Side-chain changes in a nanobody against MraZ

The target was the transcriptional regulator MraZ from Ureaplasma, in a sequence that may cover only one domain of the protein.

Target sequence: MSFIGLYQHTIDAKNRICLPAKVKATLDQASKLYLTIGVEGNIEVYLPAAFEAYMNKIANLPNNNANARKFVRFVTSNSYSVDIDSSNRILVPQPLVEKAKLSKDIYIIGNINKYEIWNKAQYDEYILDASDSLDDLVKDFDGF

Starting nanobody: EVQLVESGGGLVQAGGSLRLSCVASGITISNSFMAWYRQPPGNERDWVATIGEHIPMDADSVKGRFTVSRDNAKNTLYLQMNSLEPEDTATYYCWDGDRRIWGQGTLVTVSS

The predicted pose of the binder on its target:
Amino acid sequence: MSFIGLYQHTIDAKNRICLPAKVKATLDQASKLYLTIGVEGNIEVYLPAAFEAYMNKIANLPNNNANARKFVRFVTSNSYSVDIDSSNRILVPQPLVEKAKLSKDIYIIGNINKYEIWNKAQYDEYILDASDSLDDLVKDFDGF
Amino acid sequence: EVQLVESGGGLVQAGGSLRLSCVASGITISNSFMAWYRQPPGNERDWVATIGEHIPMDADSVKGRFTVSRDNAKNTLYLQMNSLEPEDTATYYCWDGDRRIWGQGTLVTVSS
């Protein structure tokens, strides 16, 4: 199942997010998710199998480069497993809330093999250039 | 010389338990991101469990049956493996993620 859609939502004062029903329906009855920091400064949300594949990739990176060591440390020190509770909520770890600069208003965004959680204002700024010239963004891609 | 040396592998019946050890020499692992990986016969290495600055995490494939821990005084990483299943048969590797160093591996065989 490919994850799609943009869901405007909120994070509460205790760092909990109630997963939208359509998002929960795509999670194949999972009771656990893995959260990590993305290169865009967002939060990436993985099902267990996808996170295991990610961890396997990280371990296989060539290690004769200080940047690779820093990247691995950055990702692994910002990865967490979280439970989906009986009310379909997840608790976002405080360090991730801080690094992703989450405030009350967020987006939950499907990105094919993962979900992403963004600060709403930051996402709106990030995509601003893209909304001005969709034709330019896709002109180099076949079938668009 | 910097080394990670695993031990504690062997043959065990399904439902049994083993504790793997990874002794580090030439480095101190107390602040390192450490992990266990396993390589089933004929397959790629798979992530098993991780310990770092946060609460340890484990792969869903081991479903809370395995516990990673660290003894700083002995400079040793552990993997406690409970309720072993034949699918857990693999060579288990210790990994220091900060230094990107692998141990030589210890074989675990789980018989049905």
């Amino acid at each position: 199942m490919s994850f799609i859609g943009l869901y405007q939502h909120t994070i509460d004062a205790k760092n909990r997010i109630c997963l939208p029903a359509k998002v929960k329906a795509t999670l194949d009855q999972a009771s656990k998710l893995y959260l990590t920091i993305g290169v865009e400064g967002n939060i990436e949300v993985y099902l267990p199998a996808a996170f295991e594949a990610y961890m396997n990739k990280i371990a296989n990176l060539p290690n004769n480069n200080a940047n690779a060591r820093k990247f691995v440390r950055f990702v692994t020190s910002n990865s967490y497993s979280v439970d989906i509770d009986s009310s379909n909520r997840i608790l976002v770890p405080q360090p991730l809330v801080e690094k992703a600069k989450l405030s009350k208003d967020i987006y939950i965004i499907g990105n094919i093999n993962k979900y992403e959680i963004w600060n709403k204002a930051q996402y709106d700024e990030y995509i601003l250039d893209a909304s001005d010239s969709l034709d330019d963004l896709v002109k180099d891609f076949d079938g668009f | 010389e910097v080394q990670l040396v695993e031990s504690g592998g062997g043959l065990v019946q399904a439902g049994g338990s083993l504790r793997l050890s990874c002794v580090a020499s030439g480095i101190t692992i107390s602040n390192s991101f450490m992990a266990w990986y396993r390589q089933p016969p004929g397959n790629e290495r798979d992530w098993v469990a991780t310990i770092g600055e946060h609460i340890p995490m484990d792969a869903d494939s081991v479903k809370g049956r395995f516990t990673v821990s660290r003894d700083n005084a002995k400079n040793t990483l552990y993997l406690q493996m409970n309720s072993l299943e034949p699918e857990d048969t693999a060579t288990y590797y210790c990994w220091d993620g900060d230094r990107r160093i692998w141990g030589q591996g210890t074989l675990v065989t789980v018989s049905s």

Residues are numbered sequentially along each chain, not by an antibody scheme. The site on MraZ combined a helical stretch from Pro48 to Ala59, a loop containing Leu61 to Asn63, a second helix from Ala68 to Ser77, and strand residues including Tyr34 and Tyr80. The starting nanobody met it with all three CDRs and with framework residues Tyr37, Trp47 and Trp102.

All structures and outcomes here came from computation, and none was measured in an experiment. Each variant was built on and compared with the reference, meaning the best design up to that point.

In silico, the H54R variant's affinity declined relative to the reference. The binder's His54, in CDR2, had rested against the target's Ser77 and Tyr80, hydrogen bonding to the backbone of the first and also to the second. The variant could not be placed reliably on the target, so its contacts are unknown. A long, charged arginine probably could not reproduce the close fit of the compact ring.

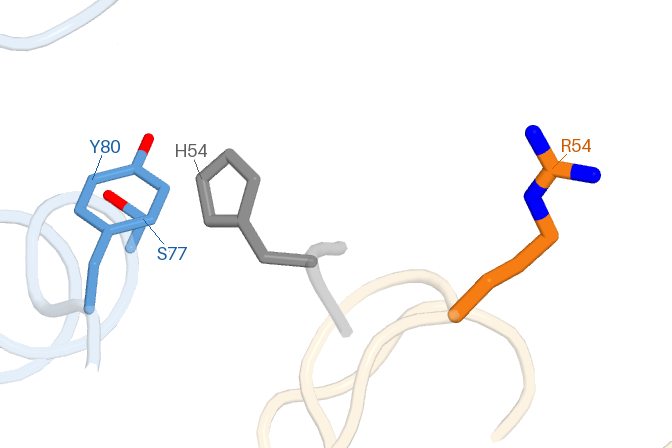
H54R near the target's Ser77 and Tyr80, laid onto the earlier design's pose, with the old side chain gray, the new one orange and target residues blue. The close-ups each come from a single predicted structure, whose polar contacts are dashed; a bond that most other predictions lack is treated as absent in the text.

With F33Y/G97S/R99W, the modelled association with the target seemed to deteriorate. The binder's Phe33, in CDR1, had lain against the target's Met55 and Thr76. In CDR3, Gly97 only grazed the target's Val72, and Arg99 had no lasting contact. All three changes added bulk, which may have crowded the interface, but no dependable pose emerged and none can be singled out.

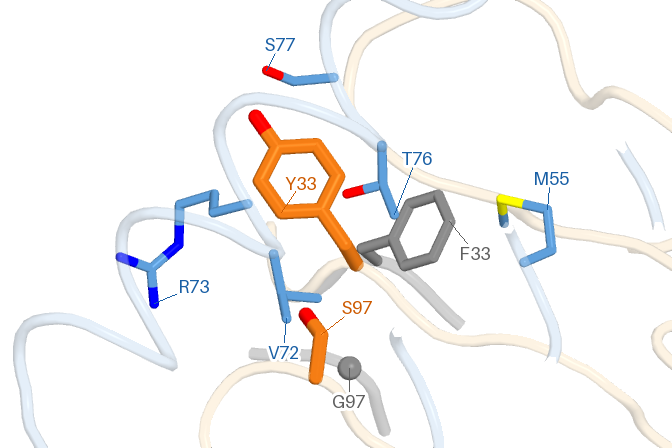
F33Y and G97S with the target's Met55, Val72, Arg73, Thr76 and Ser77.

The N31K/M57A/R100D variant lost predicted affinity. The binder's Asn31 had made a backbone hydrogen bond to the target's Arg73, its Met57 had covered Tyr34, Phe51 and Ser79 to Ser81, and its Arg100 had touched Leu61 and bonded to that residue's backbone. The variant's position was uncertain. A lysine near an arginine, lost nonpolar surface and an acid beside a leucine were all possible causes.

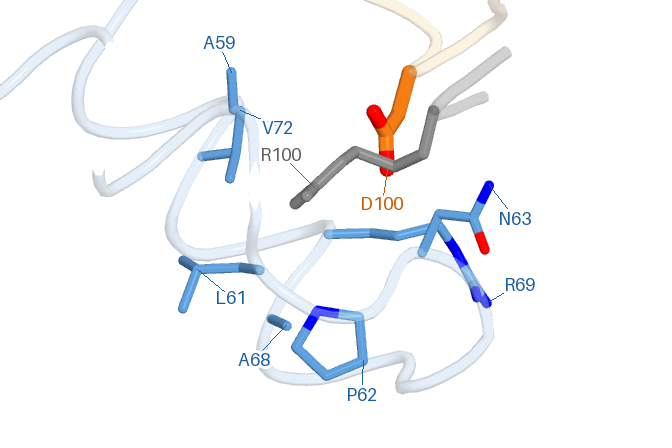
R100D with the target's Ala59, Leu61 to Asn63, Ala68, Arg69 and Val72.

The computed grip of the M57T variant on the target loosened. Threonine is short, branched and partly polar, and it probably could not span the target's Tyr34, Phe51 and Tyr80 as the binder's methionine had. No trustworthy pose was available to confirm this, but the result suggested that this aromatic patch needed covering and that, in this reference, the job fell to CDR2 position 57.

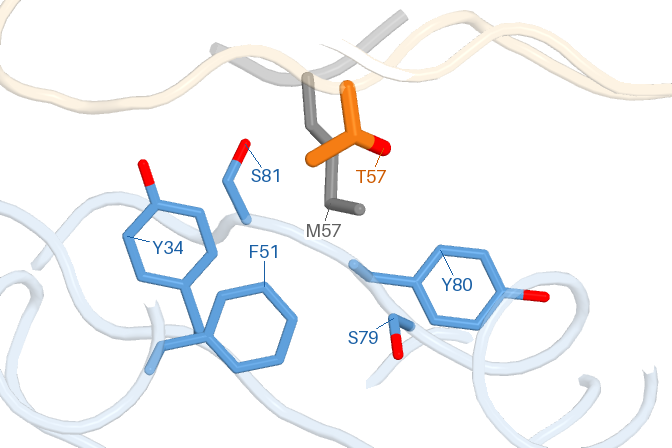
M57T with the target's Tyr34, Phe51, Ser79, Tyr80 and Ser81.

If the binder underwent D98K, its complex with the target was expected to form less readily. Asp98, in the binder's CDR3, had formed a salt bridge with the target's Arg73. The variant found no convincing placement. Reversing the charge presumably turned an attraction into a repulsion.

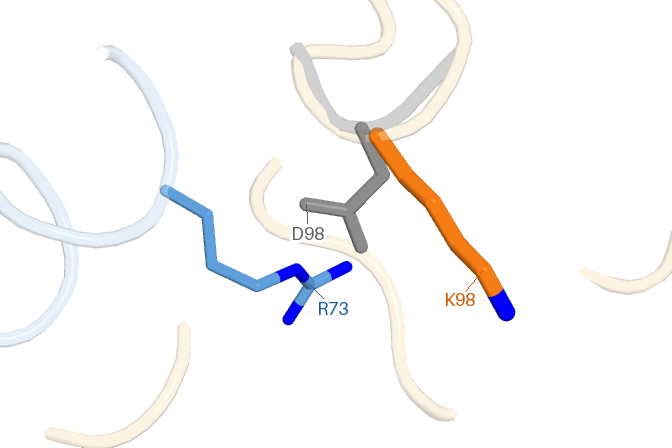
D98K beside the target's Arg73.

Our model estimated that R100I boosted binding. The binder's Arg100 had reached only the target's Leu61. Ile100 gave up the hydrogen bond to that residue's backbone but nestled among Leu61, Asn63, Ala68, Arg69 and Val72, and made a backbone hydrogen bond with Asn63. A branched hydrocarbon apparently suited this largely nonpolar recess between loop and helix, and it also removed a positive charge near the target's Arg69. This variant became the reference.

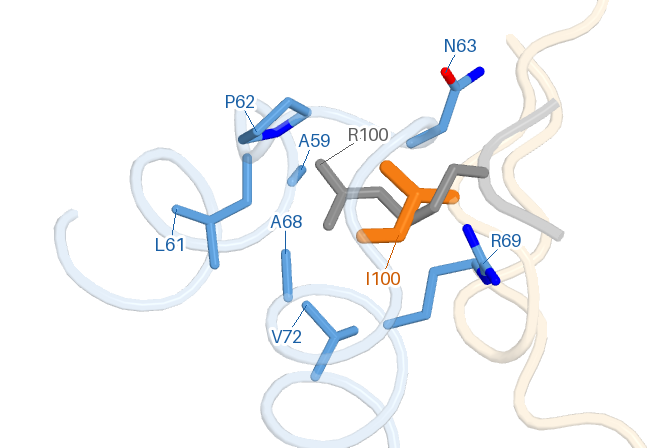
R100I with the target's Ala59, Leu61 to Asn63, Ala68, Arg69 and Val72.

In silico, the W95N variant's affinity fell far below that of the reference. The binder's Trp95, at the base of CDR3, had pressed against the target's Ala59 and Val72, bridging the two helices. No credible pose remained with asparagine. The small, polar side chain probably left a gap between these nonpolar residues.

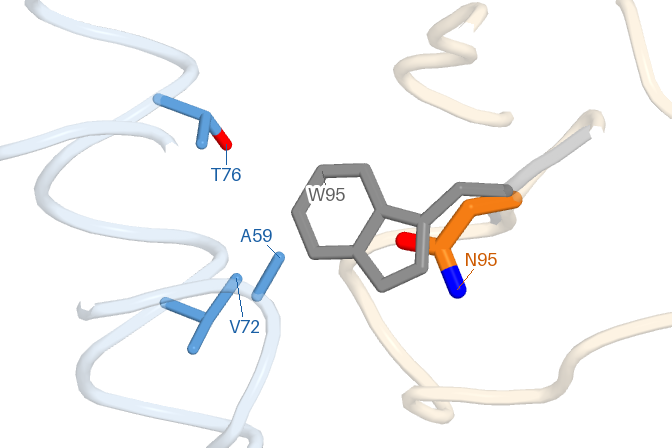
W95N, laid onto the earlier design's pose, with the target's Ala59, Val72 and Thr76.

With T50F/D58N/G97D, the predicted association seemed to deteriorate sharply. The binder's Thr50 and Gly97 had only brushed the target's Met55 and Val72, respectively, while its Asp58 had a salt bridge with Lys32 and a backbone hydrogen bond to Tyr34. The changes enlarged two small residues and neutralized the partner of Lys32. The complex could not be modelled with confidence, and this variant alone could not tell those effects apart.

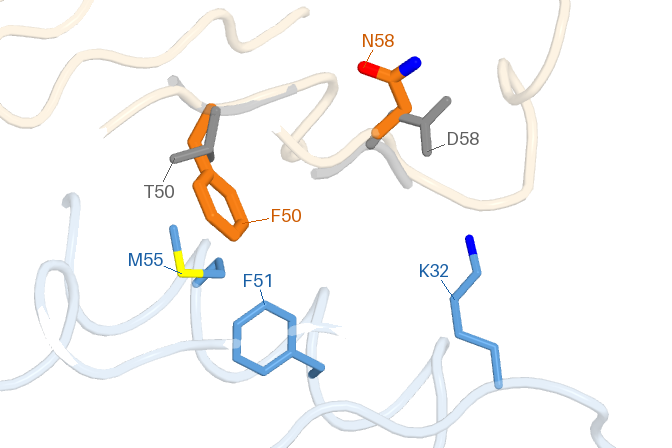
T50F and D58N, laid onto the earlier design's pose, with the target's Lys32, Phe51 and Met55.

The I100D variant lost much of its predicted affinity and had no reliable pose. The change replaced the binder's isoleucine with a carboxylate in the recess lined by the target's Leu61, Ala68 and Val72. Burying a charge means stripping away its water, and the nearby Arg69 apparently did not repay that cost. Of arginine, aspartate and isoleucine, the nonpolar residue fared best here.

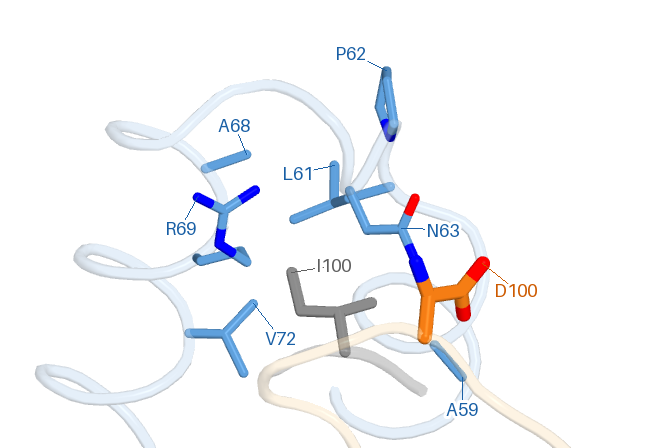
I100D with the target's Ala59, Leu61 to Asn63, Ala68, Arg69 and Val72.

The modelled grip of the T50F variant loosened greatly. The binder's Thr50, in CDR2, had made only slight contact with the target's Met55, yet phenylalanine there left the nanobody without a settled position. There was probably no room for the ring, so a light contact need not mean empty space. This change was enough to account for the earlier T50F/D58N/G97D result, leaving the effects of the other two unknown.

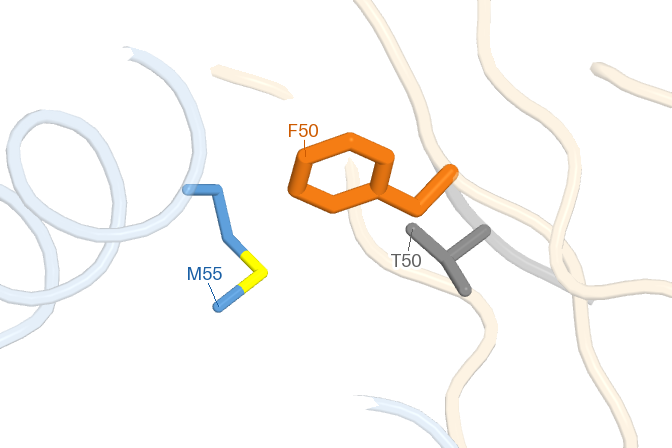
T50F beside the target's Met55.

If the binder underwent I55M/P56I/D98Y, the complex was expected to form more readily. In CDR2, neither Ile55 nor Pro56 had held a stable contact. The binder's new Met55 lay against the target's Tyr34 and Phe51, and its Ile56 skimmed Tyr34. In CDR3, Tyr98 gave up the salt bridge to the target's Arg73 but lay against that residue and made a backbone hydrogen bond with it.

Other binder residues shifted too: Met57 now touched the target's Tyr34 and Pro48, Trp95 reached Ile58, and Tyr37 moved its hydrogen bond from the target's Met55 to Asn56, which lost its bond with the binder's Asp46. Flexible methionine suits aromatic surfaces and tyrosine can lie along an arginine, but the gain cannot be assigned to any one change. All three were carried forward in the new reference.

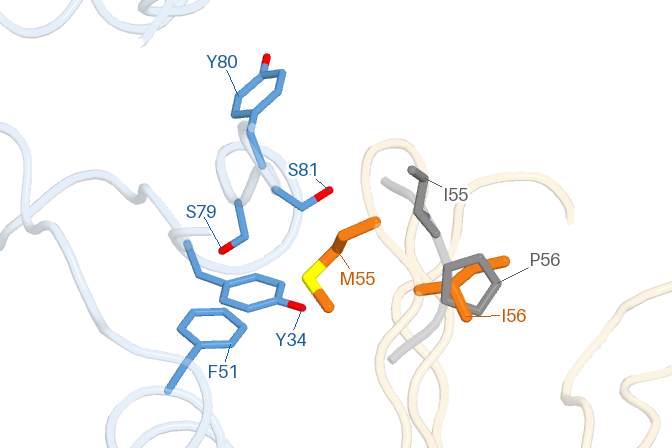
I55M and P56I, with the old binder laid onto the new pose, beside the target's Tyr34, Phe51 and Ser79 to Ser81.

Our model estimated that M57A strengthened binding. The binder's Met57 had touched the target's Tyr34 and Pro48, whereas Ala57 sat against Tyr34 and Phe51. The binder's Trp47 gained contact with Phe51 and its Tyr37 returned from Asn56 to the target's Met55, although Trp95 left Ala59. Shrinking position 57 had earlier gone with weaker predicted binding, both as threonine and as alanine among other changes. The likely difference was that the binder's Met55 now covered the aromatic patch, so a small residue at 57 allowed a closer fit. This variant became the reference.

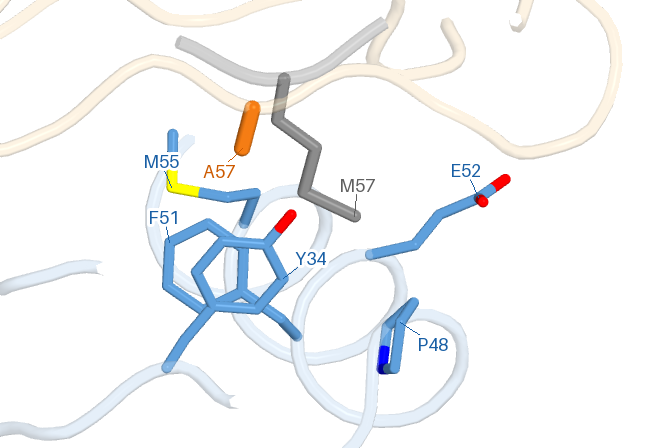
M57A with the target's Tyr34, Pro48, Phe51, Glu52 and Met55.

In silico, the F33G variant's affinity was on par with the reference. The binder's Phe33 had lain against the target's Met55 and Thr76, while glycine only grazed Thr76. Elsewhere, the binder's His54 gained a hydrogen bond to Tyr80 and its Trp95 regained Ala59, while its Met55 lost Ser81 and its Ile100 lost Pro62. These contacts do not clearly explain why removing a whole ring cost so little. The reference kept Phe33.

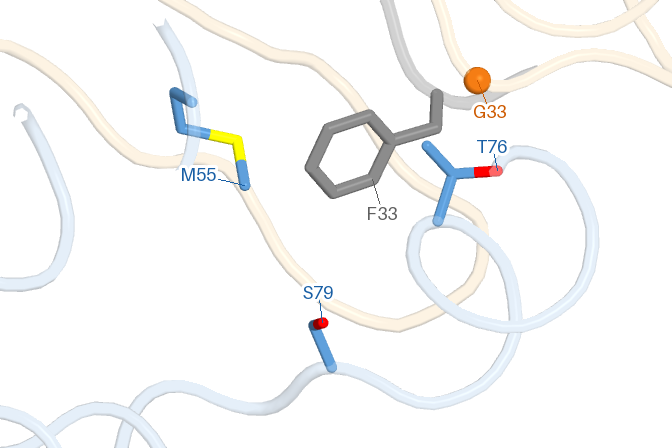
F33G with the target's Met55, Thr76 and Ser79.

With A57F/Y98D/I100G, the computed association seemed to deteriorate severely, and no believable pose was found. The binder's Ala57, next to the target's Tyr34 and Phe51, became a bulky ring. Its Tyr98, against Arg73, reverted to aspartate, and its Ile100 lost the side chain that had filled the recess by Leu61 and Val72. Emptying that recess was a plausible cause, but the changes were not separated.

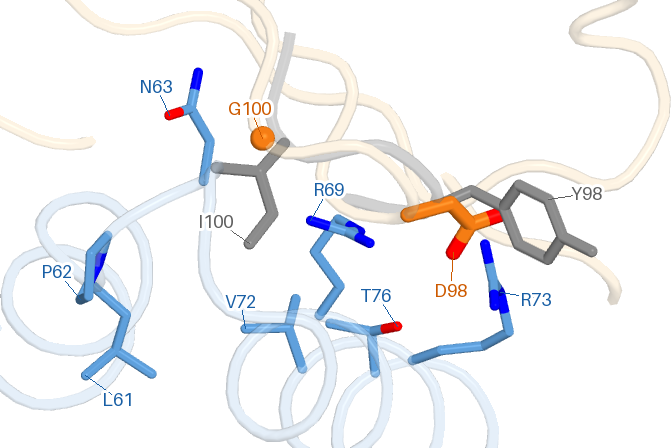
I100G and Y98D with the target's Leu61 to Asn63, Arg69, Val72, Arg73 and Thr76.

The A57K variant lost a great deal of predicted affinity. The binder's alanine had fitted against the target's Tyr34 and Phe51, and with lysine the complex could no longer be placed reliably. A long, charged side chain was probably hard to accommodate in a nonpolar spot already shared with the binder's Met55.

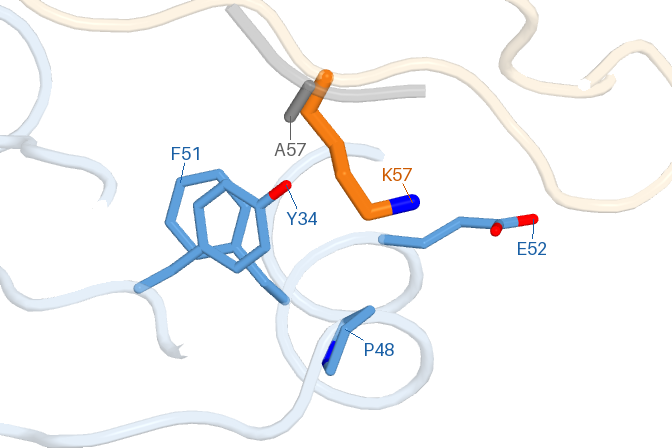
A57K with the target's Tyr34, Pro48, Phe51 and Glu52.

The best design overall carried I55M/P56I/M57A/D98Y/R100I. It was predicted to bind far better than the starting nanobody, although its modelled interface was only moderately certain.

Final design: EVQLVESGGGLVQAGGSLRLSCVASGITISNSFMAWYRQPPGNERDWVATIGEHMIADADSVKGRFTVSRDNAKNTLYLQMNSLEPEDTATYYCWDGYRIIWGQGTLVTVSS

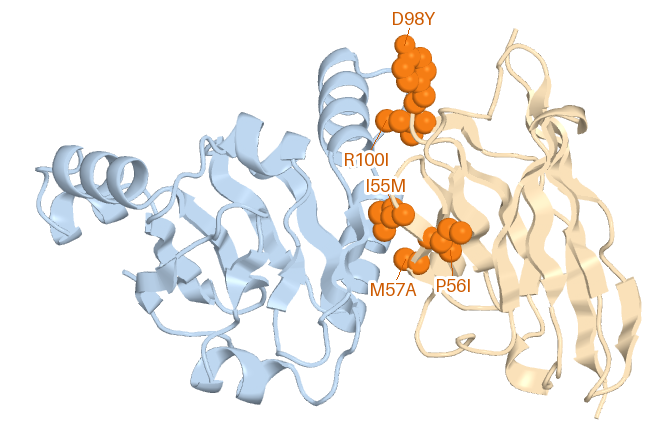
The whole final complex, with the target pale blue, the binder pale orange and the side chains that differ from the start as orange spheres.

The predictions favored a binder that covers the nonpolar surfaces of this site closely. In CDR3, that meant a branched hydrophobic residue at position 100 for the recess around the target's Leu61, Ala68 and Val72, and tryptophan at 95 against Ile58 and Val72. In CDR2, it meant a methionine over the target's Tyr34, Phe51 and Tyr80, best supplied from position 55 with a small alanine at 57, and histidine rather than arginine at 54. The binder's position 98, facing Arg73, accepted aspartate or tyrosine. Framework residues Tyr37, Trp47 and Trp102 lay along the target helix from Phe51 to Ala59 but were never varied, while the ring at binder position 33 appeared dispensable.

On the binder, the predictions argued against a charge at 100, lysine at 98 or 57, a bulky ring at 50 and a small polar residue at 95. They also argued against shortening the methionine at 57 before another side chain covers the target's aromatic patch.